# Substitutions in a minibinder against a HicB family nuclease

The target was a putative RNase H-like HicB family nuclease from Acidobacteriaceae.

Target sequence: MTKTFLVVYAKVPGKNFAGQAPDVPGCVSAGDTLEEMRVMMREGLESHFQVMTEYGERLPEPATTSVDFKDDDFEDVEYFVVEHLQVEMPVQHHKGEAISA

Starting binder sequence: MSKILEFLKKRGGPFGEIVREIIEEIIEKEPSLEKIIEKAIEAFEKVKDYIPSKFEKKALSQFIDFLKNILEKIESQ

Predicted complex (target, then binder):
């Protein structure tokens, strides 16, 4: 099962990229290129969801459709890239009881 | 142990090699998952003082809050 989350990759001056997903607070990734960011951000989100499932946290739903570029959070970044990233979601409440999951 | 320990090891990397090494040492030396998470939170809180970017600081603050929530769930079991 996959879902698509809006993600933000910010170029930090003198450094690499840092990535976040507004609908998944606390999931952060880093990479040296945009290609690497896609890989690292997908891995980060999938990892984050597995931990959430392990501790009974409800998985977030994609809800954010845009980024406010005037947000103070972006004051110190060179630029940012917004994309929609498809992520494999874990099975949360159902495992092995039904074949048609 | 659990996916949380592998997760913690990986989450050190984005904030620097030294942080990753600190997290690995905590995991190796501490007797319980609860203590491991407590000390990891302390380590991440200290790193926040050295991160100049507001974008990264917000992300780290939210990650620390996530870990605190997990810790509360462990402590309430």

All structures and binding effects described here were predicted by computation, and none was measured.

## Step 1. P14V/Q62E/K73Y

In the starting binder, P14 on helix 1 grazed target V28 and A30. On helix 4, Q62 lay against target P25, and K73 formed a salt bridge with target E57. With P14V/Q62E/K73Y, the binder was predicted to bind more readily, and it became the baseline.

V14 settled against target V28, S29 and A30, E62 stayed on target P25, and Y73 moved to target Y55 and G56. Fuller nonpolar contact may have outweighed the lost salt bridges, including one from binder K58 to target D73, but no single substitution could be credited.

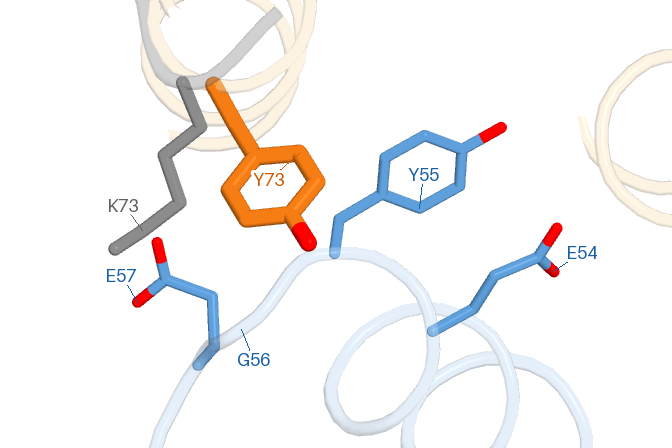
K73Y near target Y55, G56 and E57, with the old side chain gray, the new one orange and target residues blue. Throughout, dashed lines are the polar contacts of just the one model drawn; some don't hold up in repeat predictions, and the text doesn't count them.

## Step 2. K3R

Binder K3, early in helix 1, only brushed target E54. The binder bearing K3R outperformed the baseline in the prediction, and the substitution was kept.

R3 formed a salt bridge with target E54, hydrogen-bonded to target Q50, and rested against target Q50 and V51. Since the charge was unchanged, arginine's longer reach and broader hydrogen-bonding group probably made the difference.

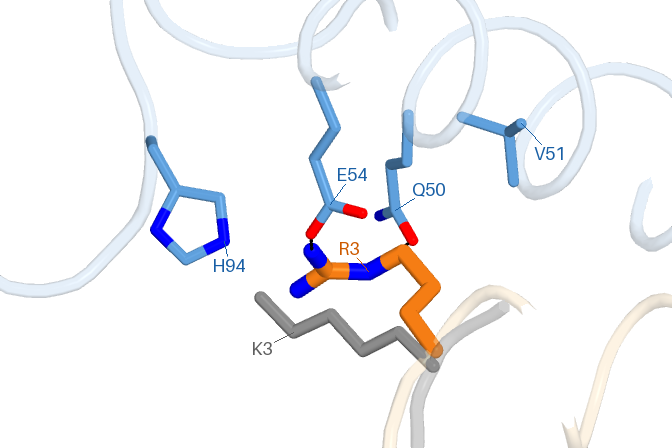
K3R beside target Q50, V51 and E54.

## Step 3. R11Y

Binder R11, on helix 1, sat against target G44 and hydrogen-bonded to its backbone. With R11Y, predicted binding went down sharply, so arginine stayed.

Y11 contacted target C27 and V28 and bonded to the backbone of the latter. A rigid, neutral ring was apparently a poor replacement for a flexible, charged hydrogen-bond donor, even though it found partners of its own.

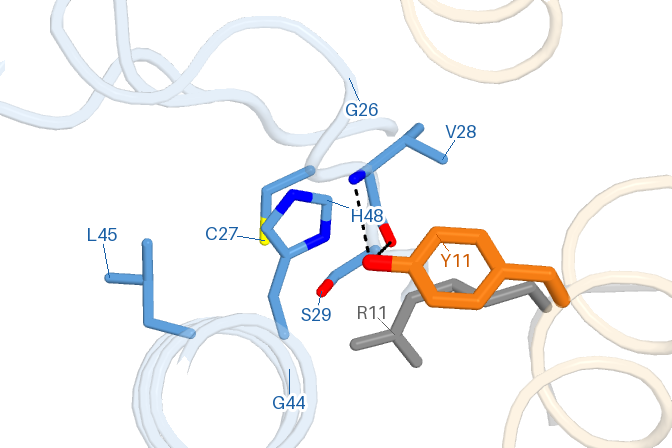
R11Y among target C27, V28, G44 and H48.

## Step 4. E56W/Y73H

On helix 4, binder E56 touched target V12 and paired with target K15, while binder Y73 covered target Y55 and G56. Modelled binding after E56W/Y73H was weaker, and the pair was dropped.

W56 lay on target A18 and V28, and H73 hydrogen-bonded to target E57 and the target Y55 backbone. These gains may not have repaid the loss of the salt bridge to target K15, though either substitution could have been responsible.

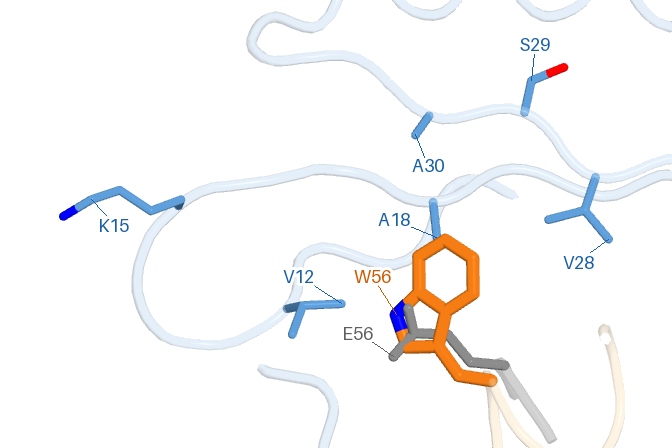
E56W near target V12, K15, A18 and V28.

## Step 5. F7Y/F66I/I70L

Binder F7 on helix 1 contacted target V51. On helix 4, F66 met target H48, V51 and M52, and I70 met target Y55. The F7Y/F66I/I70L change seemed to hurt predicted binding badly, and the baseline stood.

The binder shifted, with Y7 reaching target V51, Y55 and E57. I66 only skimmed the surface, and L70 had no consistent partner. Disrupted hydrophobic packing against this target helix was a plausible cause.

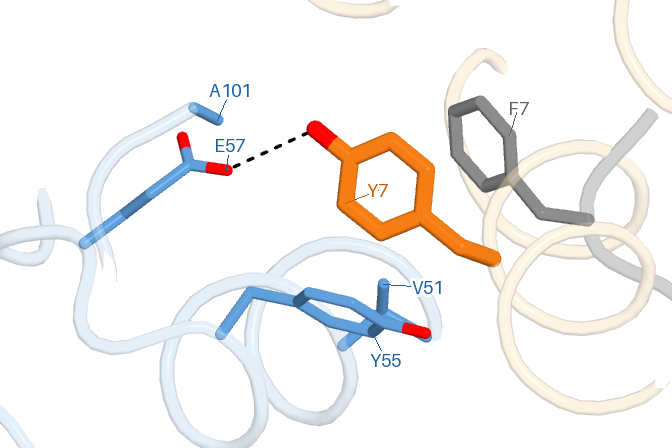
F7Y near target V51, Y55 and E57, with the old binder laid onto the new pose.

## Step 6. I70W

Binder I70 rested against target Y55. Once I70W was made, the computed interaction was severely undermined, so isoleucine remained.

W70 touched target V51 as well as Y55, but binder R3 lost target V51 and binder Y73 lost target G56. The bulky indole probably crowded a patch that neighboring side chains already served.

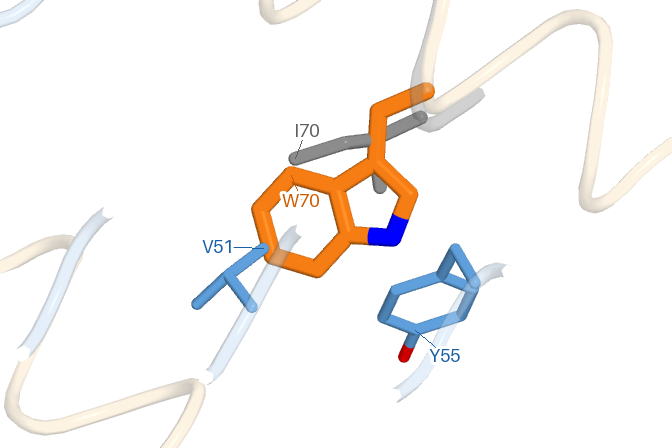
I70W against target V51 and Y55.

## Step 7. F7T/K54Y/F55H

Binder F7 touched target V51, and K54 paired with target D72 and D73. Binder F55, early in helix 4, nestled among target strand residues V8, A10, A18, G19, Q20 and F80. Carrying F7T/K54Y/F55H, the binder was expected to bind far less readily and was set aside.

It could not be placed reliably, so its new contacts were unknown. Losing both phenylalanines and a positive charge may have weakened several anchors at once.

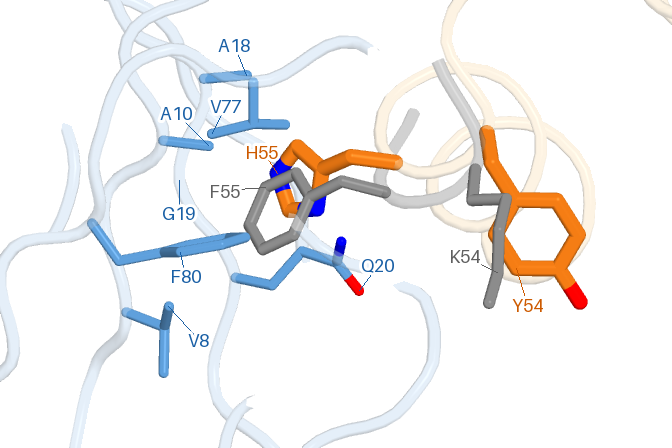
F55H and K54Y near target V8, A10, Q20 and F80, with the variant laid onto the earlier design's pose.

## Step 8. S53R/K54N/F55S

Binder S53, in the loop before helix 4, lightly touched target D76 and V77. K54 held its salt bridges to target D72 and D73, and F55 covered the target's strands. The binder bearing S53R/K54N/F55S fell far short of the baseline in predicted binding and was discarded.

Again, no dependable arrangement emerged. Small, polar serine seemed unlikely to fill the space left by phenylalanine, but its effect could not be separated from those of its neighbors.

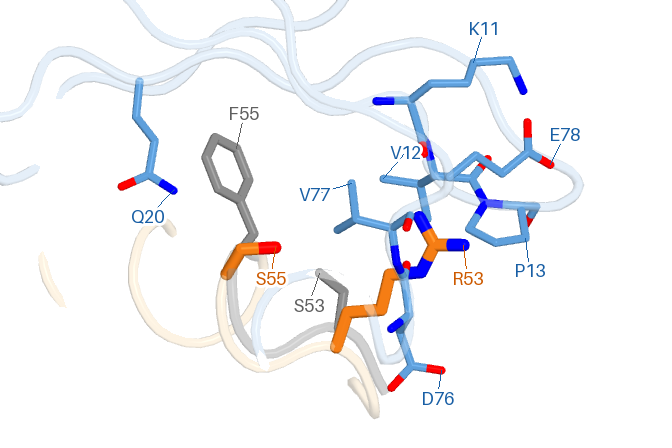
F55S and S53R near target Q20, D76 and V77, with the variant laid onto the earlier design's pose.

## Step 9. I4L/K10R

On helix 1, binder I4 leaned on target Y55, and K10 formed a salt bridge with target E43. With I4L/K10R, predicted binding went up, and both substitutions entered the baseline.

Each new residue kept its predecessor's partner. Nearby, binder R11 traded its bond to target G44 for a salt bridge with target E43, and binder F63 reached target V28. Keeping the chemistry while adjusting the shape may have refined the fit, although the contacts gave no clear explanation.

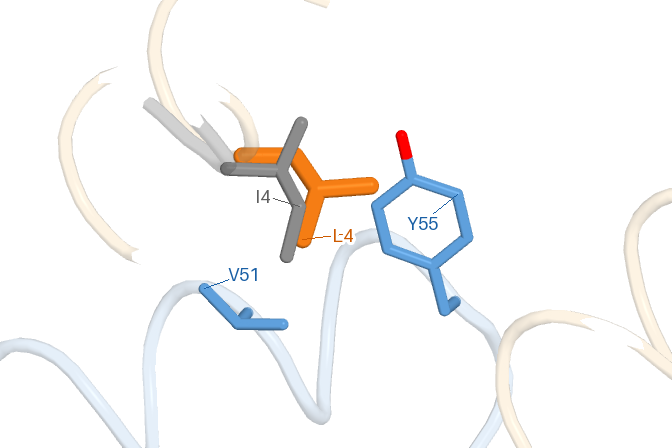
I4L beside target V51 and Y55.

## Step 10. F55W/E56L/F66V

Binder F55 occupied the strand patch, with a backbone hydrogen bond to target Q20. E56 engaged target V12, K15 and A18, while F66 contacted target H48, V51 and M52. Computed binding after F55W/E56L/F66V was much weaker, and none was retained.

W55 covered the same patch but lacked the hydrogen bond, L56 could not pair with target K15, and V66 reached only target H48. Any of these losses could have contributed.

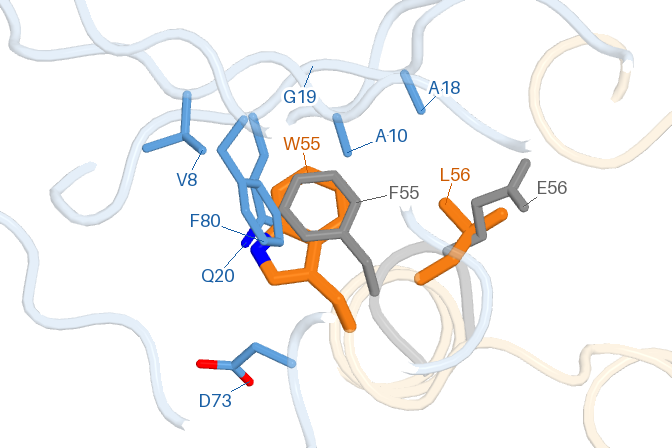
F55W and E56L near target V8, A10, A18, Q20 and F80.

## Step 11. L4A/V14Y/F55A

Binder L4 touched target Y55, V14 lay on target V28 and S29, and F55 filled the strand patch. In the prediction, L4A/V14Y/F55A seemed to hurt greatly, leaving the baseline unchanged.

The variant's position on the target was uncertain. The alanines presumably removed useful hydrophobic surface, and tyrosine may have been too large for position 14, but neither idea was tested alone.

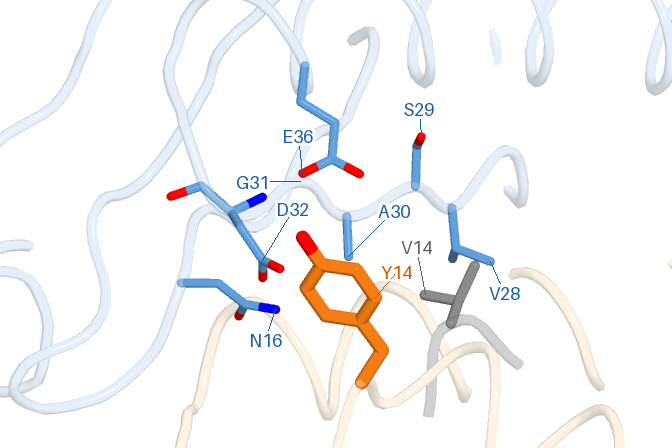
V14Y near target V28, S29 and A30, with the variant laid onto the earlier design's pose.

## Step 12. L4K/R10Q

Binder L4 made nonpolar contact with target Y55, and R10 paired with target E43. Once L4K/R10Q was made, the modelled interaction was greatly weakened, and the pair was rejected.

K4 hydrogen-bonded to target Y55 and formed a salt bridge with target E54, while binder R3 lost its own bridge to that residue. Q10 made no lasting contact. The new lysine may simply have taken a neighbor's partner, leaving the loss at target E43 uncompensated.

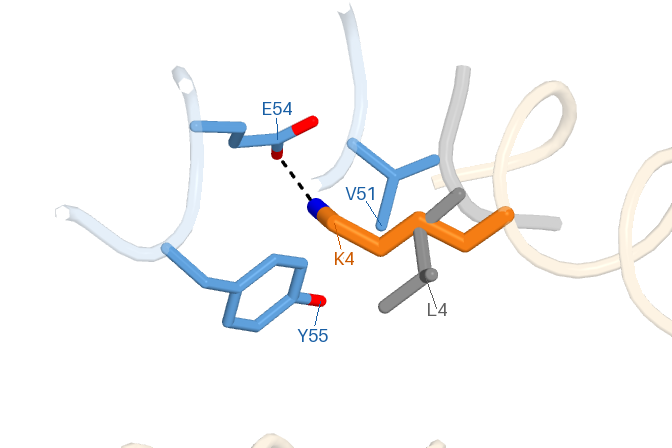
L4K beside target V51, E54 and Y55.

## Step 13. R3Q/L33H

Binder R3 contacted target Q50 and paired with target E54, while L33 on helix 3 just reached target Y55. With R3Q/L33H, the binder was predicted to bind much less readily, so the baseline held.

Both new residues made only glancing contact, and binder R11 lost its salt bridge to target E43. Removing the positive charge may have mattered, or histidine may have disturbed the binder's own packing.

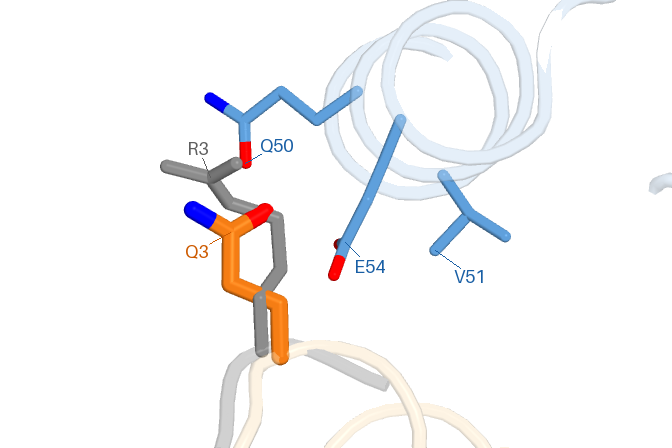
R3Q near target Q50, V51 and E54.

## Step 14. R11Y

R11Y came up again, this time in a baseline where binder R11 paired with target E43. The binder bearing it underperformed that baseline by a wide predicted margin and was not kept.

Y11 touched target V28 and hydrogen-bonded to target H48. Together with step 3, this suggested that the site preferred arginine's charge and flexibility, whichever partner the arginine happened to take.

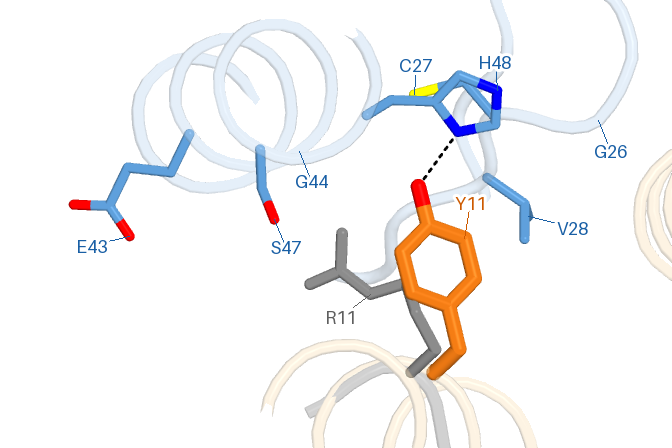
R11Y among target V28, E43, G44 and H48.

## Step 15. F7M

Binder F7 lay against S47 and V51 on the target helix. With F7M, predicted binding rose, and methionine joined the baseline.

M7 contacted target H48 and V51. One helical turn away, binder R11 left target E43, settled against target C27 and V28, and hydrogen-bonded to the target G26 backbone. Flexible methionine probably preserved hydrophobic contact while giving that arginine room to fit.

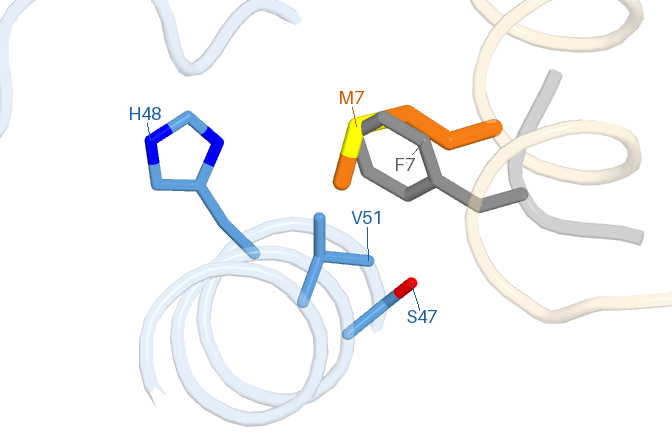
F7M against target S47, H48 and V51.

## Step 16. L4E/R10N/A59Y

Binder L4 met target Y55, R10 paired with target E43, and A59 on helix 4 touched target V28. Predicted binding after L4E/R10N/A59Y was far weaker, and the set was dropped.

E4 hydrogen-bonded to target Y55 but brought a negative charge close to target E54, and N10 found no stable partner. Y59 bonded to target Q20, while binder F55 lost target A18 and G19. Repulsion, a missing salt bridge and crowding were all plausible causes.

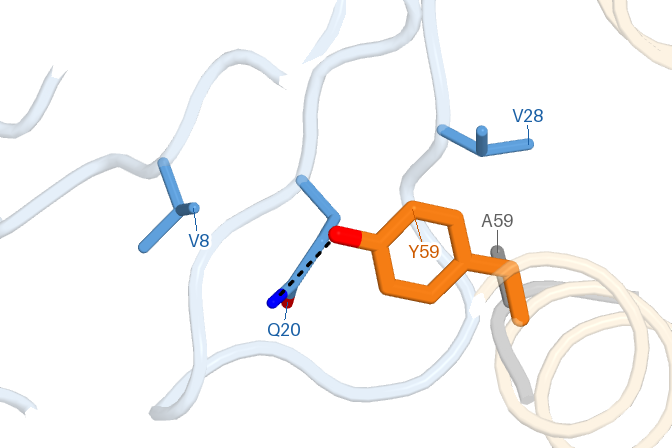
A59Y near target V8, Q20 and V28.

## Step 17. F66A

The ring of binder F66 sat against target H48, V51 and M52. The F66A change seemed to do great harm to computed binding, so phenylalanine stayed.

The variant had no trustworthy placement on the target. Because this substitution came alone, it pointed to F66 as an anchor, probably through hydrophobic surface that alanine could not supply. The isoleucine and valine variants were consistent with that reading.

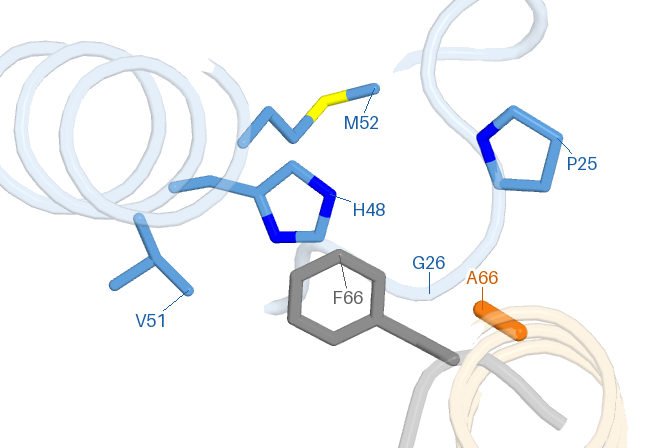
F66A beside target P25, G26, H48, V51 and M52.

## Step 18. F55R/E56Y/I70M

Binder F55 covered the strand patch, E56 paired with target K15, and I70 touched target Y55. Once F55R/E56Y/I70M was made, the predicted interaction was heavily undermined, and the baseline was retained.

R55 left the patch for target F69 and D73. Y56 reached target A10, A18 and Q20, and M70 contacted target Y55 and E57. The largely nonpolar patch probably suited arginine poorly, though the other substitutions may have shared the cost.

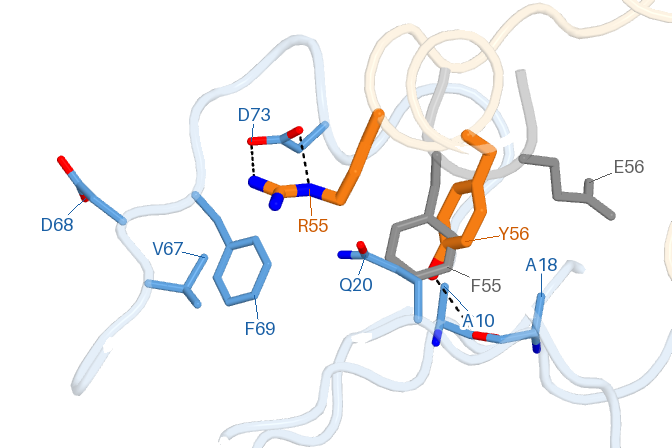
F55R and E56Y near target A10, A18, Q20, F69 and D73.

## The final design and what the target favored

The best design was the baseline from step 15, carrying K3R/I4L/F7M/K10R/P14V/Q62E/K73Y. It was predicted to bind far better than the starting binder, and its interface was modelled with confidence.

Final binder sequence: MSRLLEMLKRRGGVFGEIVREIIEEIIEKEPSLEKIIEKAIEAFEKVKDYIPSKFEKKALSEFIDFLKNILEYIESQ

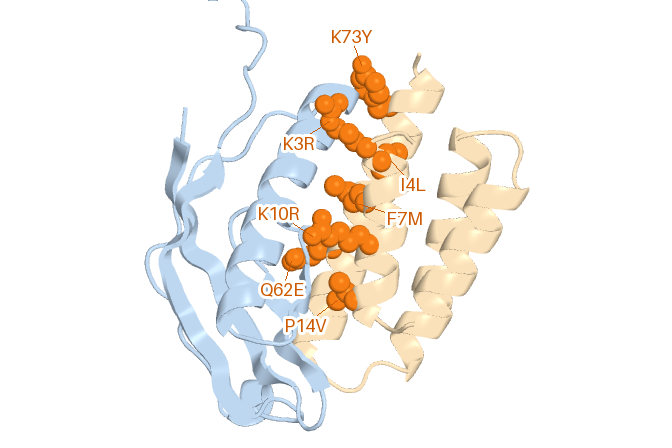
The whole final complex, with the target pale blue, the binder pale orange and side chains that differ from the start as orange spheres.

On binder helix 4, the predictions favored phenylalanine at 66, against target H48, V51 and M52, and at 55, on the target's strands. The evidence for F55 was less direct, since it was never changed alone. Around these anchors, they favored moderately sized hydrophobic side chains: binder M7 against target H48 and V51, L4 and I70 against target Y55, and V14 against target V28 to A30. Binder Y73 added aromatic contact with target Y55.

Among polar residues, the clearest preferences were for arginine at binder position 3, near target Q50 and E54, and at 11, within reach of the target backbone. The best design also paired binder R10 with target E43, K54 with target D72 and D73, and E56 with target K15, although these positions were tested only in combinations.

The predictions argued against alanine at binder position 66, tyrosine at 11 and tryptophan at 70. Less directly, they disfavored small or polar residues at 55, charge at 4, bulk at 59 and neutral replacements for the salt-bridging residues. Overall, they favored side chains that fitted their own patch of the target while leaving room for their neighbors.